Side-chain changes in a minibinder against ThiS

A phenylalanine, the only aromatic residue of the site, sits just ahead of the C-terminal tail of the target, the bacterial sulfur carrier protein ThiS. Beside it run strands bearing valines and glutamates. The binder is a helical protein of 92 residues. Nothing here was measured: every structure and outcome comes from a computational prediction.

Target sequence: MKTDSSTSKVLIKINGENKFIPQNISILELLETYKINNGRVVIELNKVILKKESFQSVILNEKDEIEIVTFVGGG

Starting binder: SPSANFSEEELELFREYAKSQLKALKAILKELEALPPTPEIEKGIKQAEAAYKRVKNAYYAPELSPEDAQLIVDTYRLIRKLNKAIAEAKAQ

This is the structural model for those sequences.
Amino acid sequence: MKTDSSTSKVLIKINGENKFIPQNISILELLETYKINNGRVVIELNKVILKKESFQSVILNEKDEIEIVTFVGGG
Amino acid sequence: SPSANFSEEELELFREYAKSQLKALKAILKELEALPPTPEIEKGIKQAEAAYKRVKNAYYAPELSPEDAQLIVDTYRLIRKLNKAIAEAKAQ
């Protein structure tokens, strides 16, 4: 599954910064990678606030924009 | 619009975020007002003032609307942008 720009990674924007992440990972897996395991997080994906129940099933795609909202200063 | 079916726990979290953002925006305004008044800094002051007013209204509202929840998220993004601009201005 090769693409012309990335064969195993996708480029997404996380809290305003471009990041390469493995393809086919969920929101929940992203949070685990960043050690964000407090149930008090709010996720906005492409301008849509996600319900916590969706975190394990929503897969991140190329050019997705995600805002991981914690208390101020979490950036 | 964002989902209107936030749990009581989620609504409490958004309200706690609003309170934290009000404090952060006051600190940001103080920082911006201490910098040379370039057009970029003056724009930042106006953005922070507008956000402060809107977040304050949301914090004291009897119920949190989906639009208020989106405002909290948008304000988080604004705070990050303004703090970055402050840091860059101080580095010059």

At the outset, the binder's helix 1 lies against the target's R40, V42 and F71, while helix 3 meets the target's E44, E67 and V69. Each trial makes substitutions in the binder and is compared with the running best, initially the starting design.

Trial 1. With S3K and R77Y in place, the binder is predicted to fall far short of the running best, and no reliable pose emerges. The binder's S3, in a loop, only grazed the target's K51, whereas R77, on helix 3, formed salt bridges with the target's E44 and E67. Tyrosine cannot replace that charge pairing, a plausible cause, though a new lysine near K51 could also contribute.

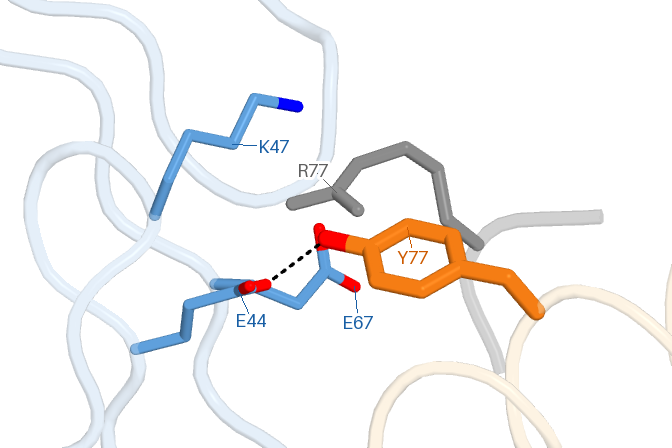
R77Y beside the target's E44, K47 and E67, with the old side chain gray, the new one orange and target residues blue. Only one of the repeated predictions is pictured each time, with dashes for its possible hydrogen bonds; the text follows the consensus of the predictions, so the two can differ.

Trial 2. The variant carrying L13I and E16D on helix 1 is predicted to bind on par with the running best. Isoleucine rests against the target's R40 as leucine did. The shorter aspartate keeps the salt bridge to R40 but no longer touches the target's F71. Preserving hydrophobicity and charge appears sufficient here.

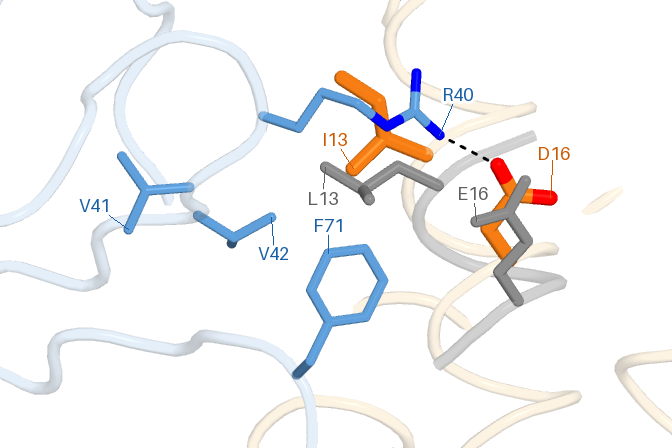
L13I and E16D with the target's R40, V41, V42 and F71.

Trial 3. The computed effect of F14W on binding is neutral. On helix 1, phenylalanine covered the target's V42 and I49. Tryptophan keeps only V42, and the binder's E10 loses its salt bridge to the target's K51. The larger ring seems to fit without adding anything.

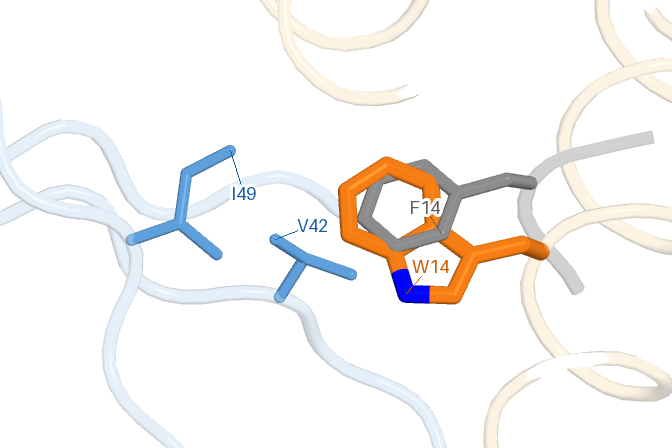
F14W with the target's V42 and I49.

Trial 4. F14A seems to hurt predicted binding severely, leaving the binder without a dependable placement. A methyl group probably cannot cover the target's V42, as both aromatic rings did. The starting design remains the running best.

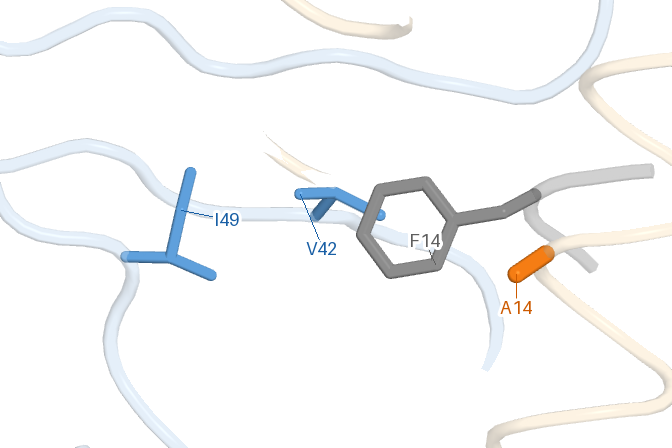
F14A beside the target's V42 and I49.

Trial 5. With Y76F in place, the binder is predicted to outperform the running best. This helix 3 ring keeps its contacts with the target's E67 and V69 and now reaches V72, while the binder's L13 gains the target's V41. Removing the hydroxyl plausibly lets the ring settle closer to the valines, with no polar group to bury. Y76F is carried forward.

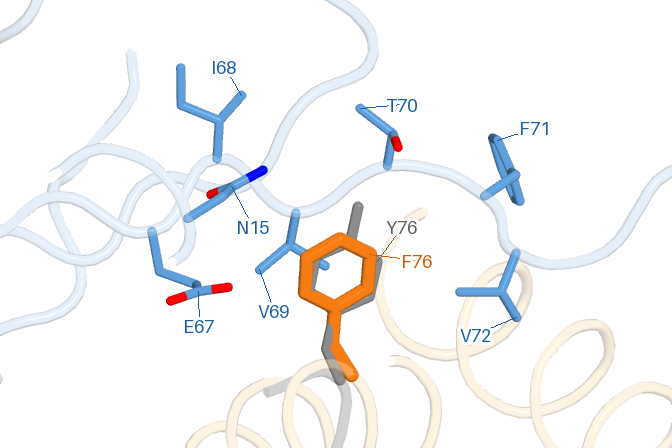
Y76F with the target's E67, V69, V72 and neighbors.

Trial 6. Combining Y17D and K23L on helix 1 gives much weaker predicted binding than the running best, with no convincing pose. The binder's Y17 lay against the target's V42, V69, T70 and F71 and hydrogen-bonded to the backbone of R40 and V69; K23 had no lasting contact. Placing a charge in that largely nonpolar patch is the likelier problem, although the substitutions are not separated.

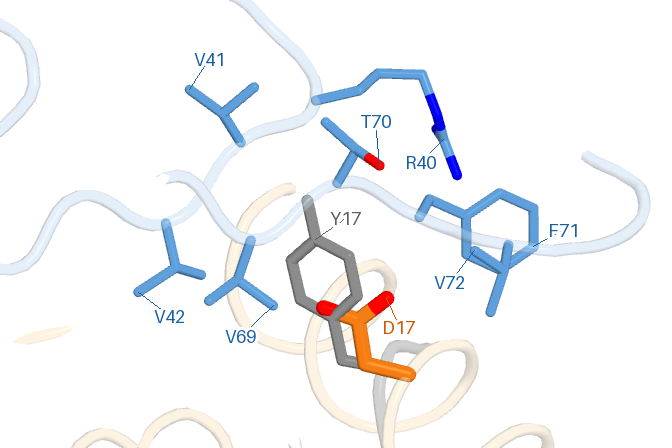
Y17D among the target's R40, V42, V69, T70 and F71.

Trial 7. The modelled effect of E9N with K23R is neutral. Neither helix 1 position holds a stable contact with the target, before or after. The binder's L13 and F14 lose the target's V41 and I49, respectively, at no evident cost.

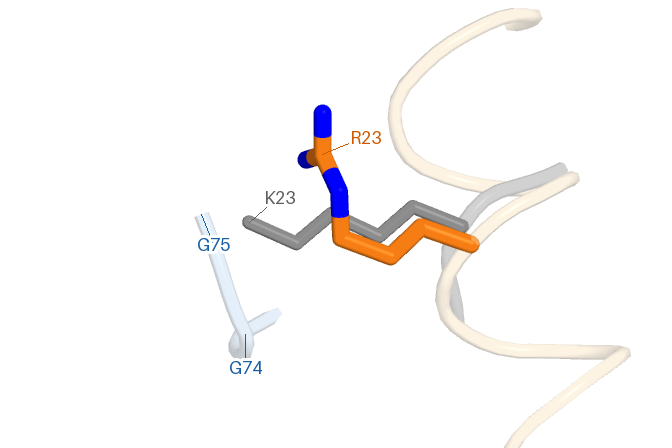
K23R near the target's G74 and G75.

Trial 8. E9N paired with E16F seems to damage predicted binding badly, and the model finds no trustworthy pose. E9N was tolerated in trial 7, which points toward E16F. Glutamate and aspartate at binder position 16 both pair with the target's R40. Phenylalanine gives up that salt bridge, and its bulk may fit poorly beside the target's F71.

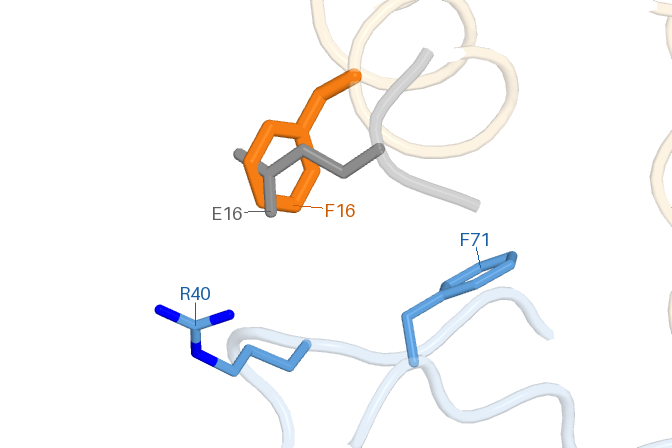
E16F beside the target's R40 and F71.

Trial 9. With E33K in place, the binder matches the running best in the prediction. This helix 1 position is away from the target, so reversing its charge makes or breaks no direct contact. The running best still carries Y76F alone.

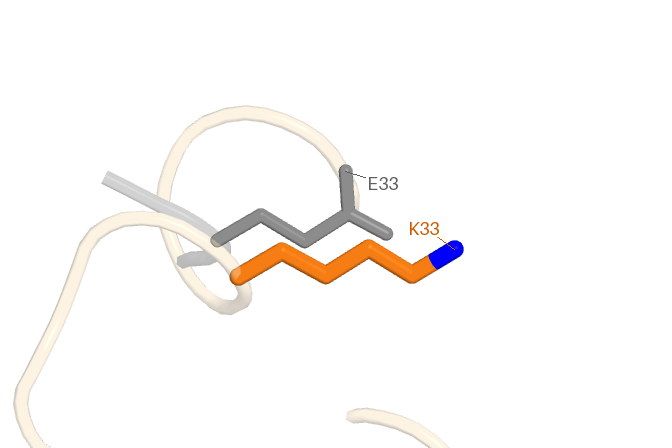
E33K, with no target residue near enough to be drawn.

Trial 10. The variant with Y17I and E33K is predicted to bind far more strongly than the running best. Isoleucine gives up tyrosine's backbone hydrogen bonds but keeps its contacts with the target's V42, V69, T70 and F71. The binder's F6, S20 and Q21 gain packing against the target's K51, F71 and V72, respectively. Since E33K alone was neutral, Y17I is the probable source: a compact, nonpolar side chain may let helix 1 seat more closely. Both substitutions are carried forward.

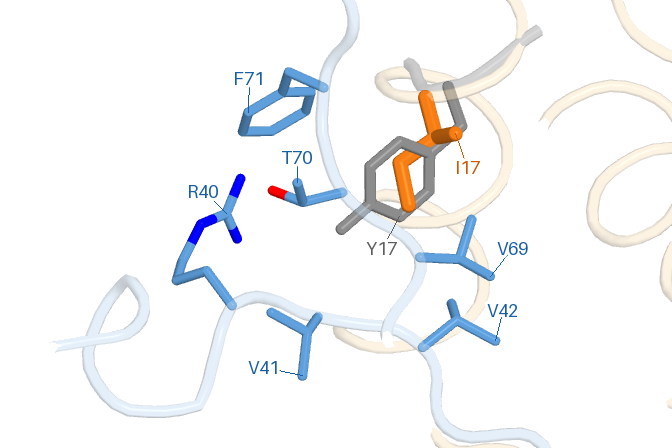
Y17I among the target's R40, V42, V69, T70 and F71.

Trial 11. The predicted effect of S20R is negative. On helix 1, serine touched the target's F71 and hydrogen-bonded to the backbone of V72. Arginine keeps F71 but bonds to the backbone of G74, farther along the tail. The binder's F6 loses the target's I49 and K51, and new salt bridges from the binder's E9 and E10 do not compensate. The long side chain may be shifting the helix.

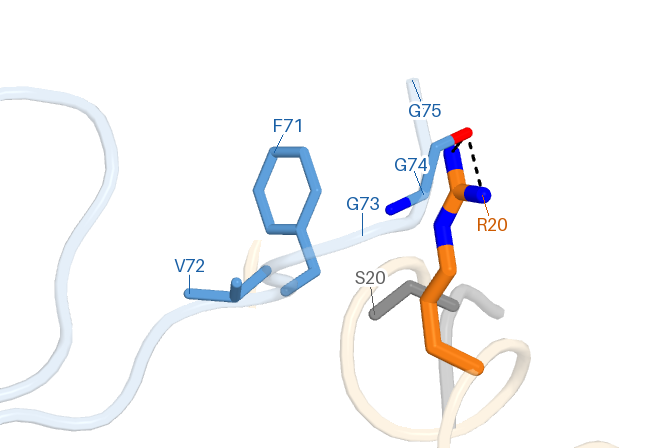
S20R with the target's F71, V72 and G74.

Trial 12. A24M seems to weaken modelled binding. This helix 1 alanine sat against the target's V72, which methionine only brushes. The binder's Q21 also loses V72, and I17 loses the target's T70. The spot appears to have little room for a larger group.

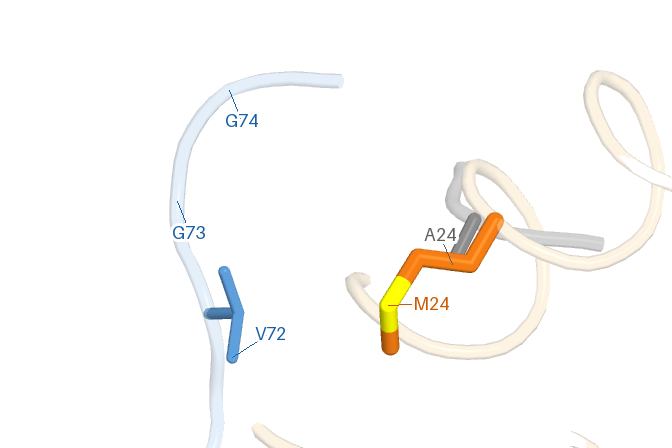
A24M with the target's V72, G73 and G74.

Trial 13. With A4Q and F76M in place, the binder is expected to underperform the running best. Binder position 4, in a loop, has no persistent contact either way. F76 spanned the target's E67, I68, V69, T70 and V72, whereas methionine reaches only V69 and V72. Losing the broad ring is the likely explanation, though A4Q is not tested separately.

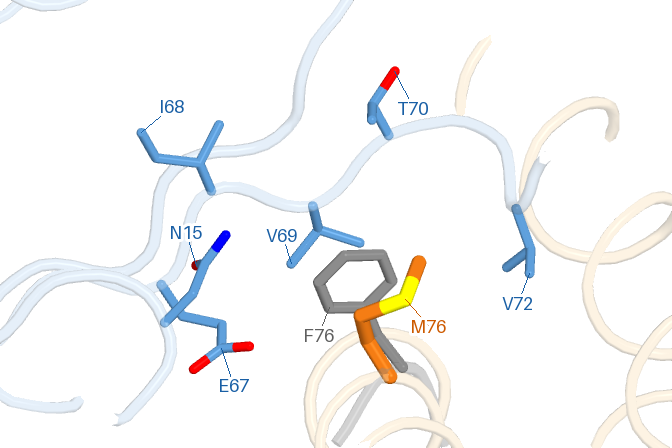
F76M with the target's E67, I68, V69, T70 and V72.

Trial 14. F14A, now made on a binder carrying Y17I, E33K and Y76F, gives weaker predicted binding than the running best. Alanine loses the target's V42, as do the binder's L13 and I17, suggesting that the ring supports a small hydrophobic cluster. Unlike in trial 4, a pose survives, perhaps because the rest of the interface now holds better.

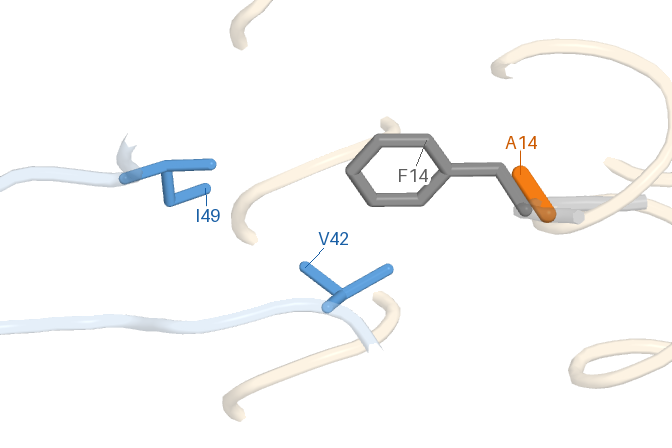
F14A with the target's V42 and I49.

Trial 15. The computed effect of R80Y on binding is negative. This helix 3 arginine lay against the target's N15 and formed a salt bridge with its E67. Tyrosine does neither and merely skims the target's E17. The binder's E16 also loses its bridge to the target's R40, so the disturbance seems to spread beyond the missing charge.

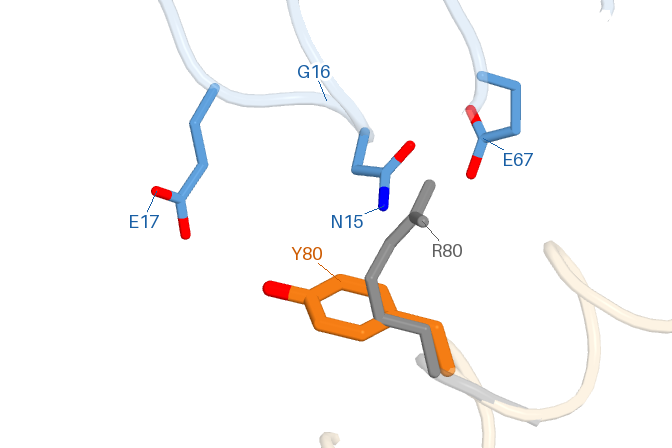
R80Y with the target's N15, E17 and E67.

Trial 16. E16P with E31M, both on helix 1, seems to hurt predicted binding. Proline still touches the target's F71 but cannot pair with R40, and the binder's L13 loses the target's R40 and V41. Binder position 31 makes no regular contact. The missing acid, perhaps with proline straining the helix, is the likelier cause, though E31M is not isolated.

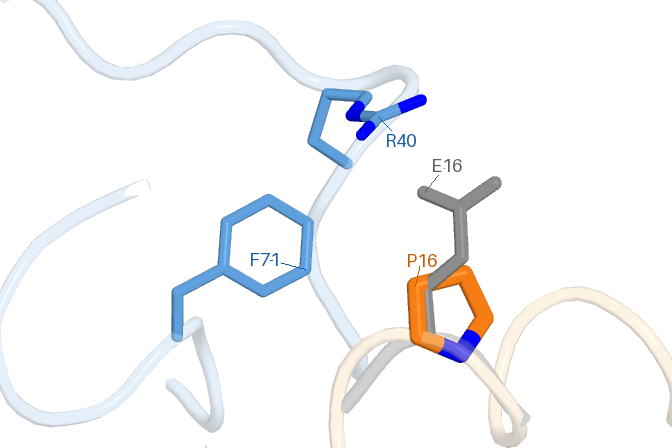
E16P with the target's R40 and F71.

The best design overall comes from trial 10 and carries Y17I, E33K and Y76F. Its interface is modelled with confidence, and it is predicted to bind far better than the starting design.

Final binder: SPSANFSEEELELFREIAKSQLKALKAILKELKALPPTPEIEKGIKQAEAAYKRVKNAYYAPELSPEDAQLIVDTFRLIRKLNKAIAEAKAQ

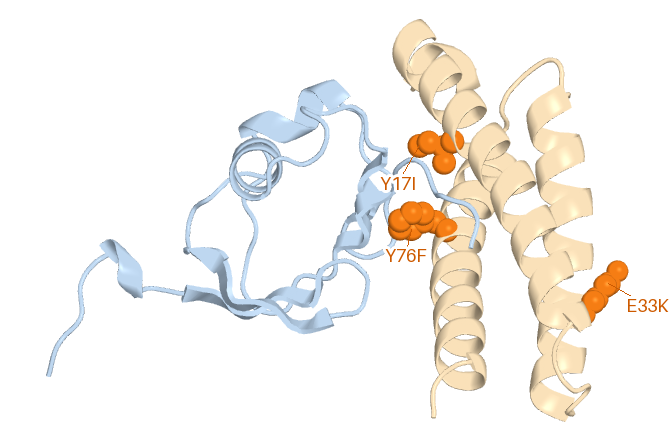
The final complex, with the target pale blue, the binder pale orange and side chains that differ from the start as orange spheres.

The predictions favor a nonpolar center flanked by paired charges. Over the target's V42, V69, F71 and V72, they favor an aromatic ring at binder position 14, isoleucine at 17 and phenylalanine at 76, with leucine or isoleucine nearby at 13. At the edges, they favor an acid at binder position 16 for the target's R40, and arginines at 77 and 80 for the target's E44 and E67. Binder positions 20 and 24, facing the target's tail, fare better as small serine and alanine. The changes to avoid appear to be stripping the ring from 14 or 76, burying a charge at 17, enlarging 20 or 24, and trading the salt-bridging residues for uncharged ones.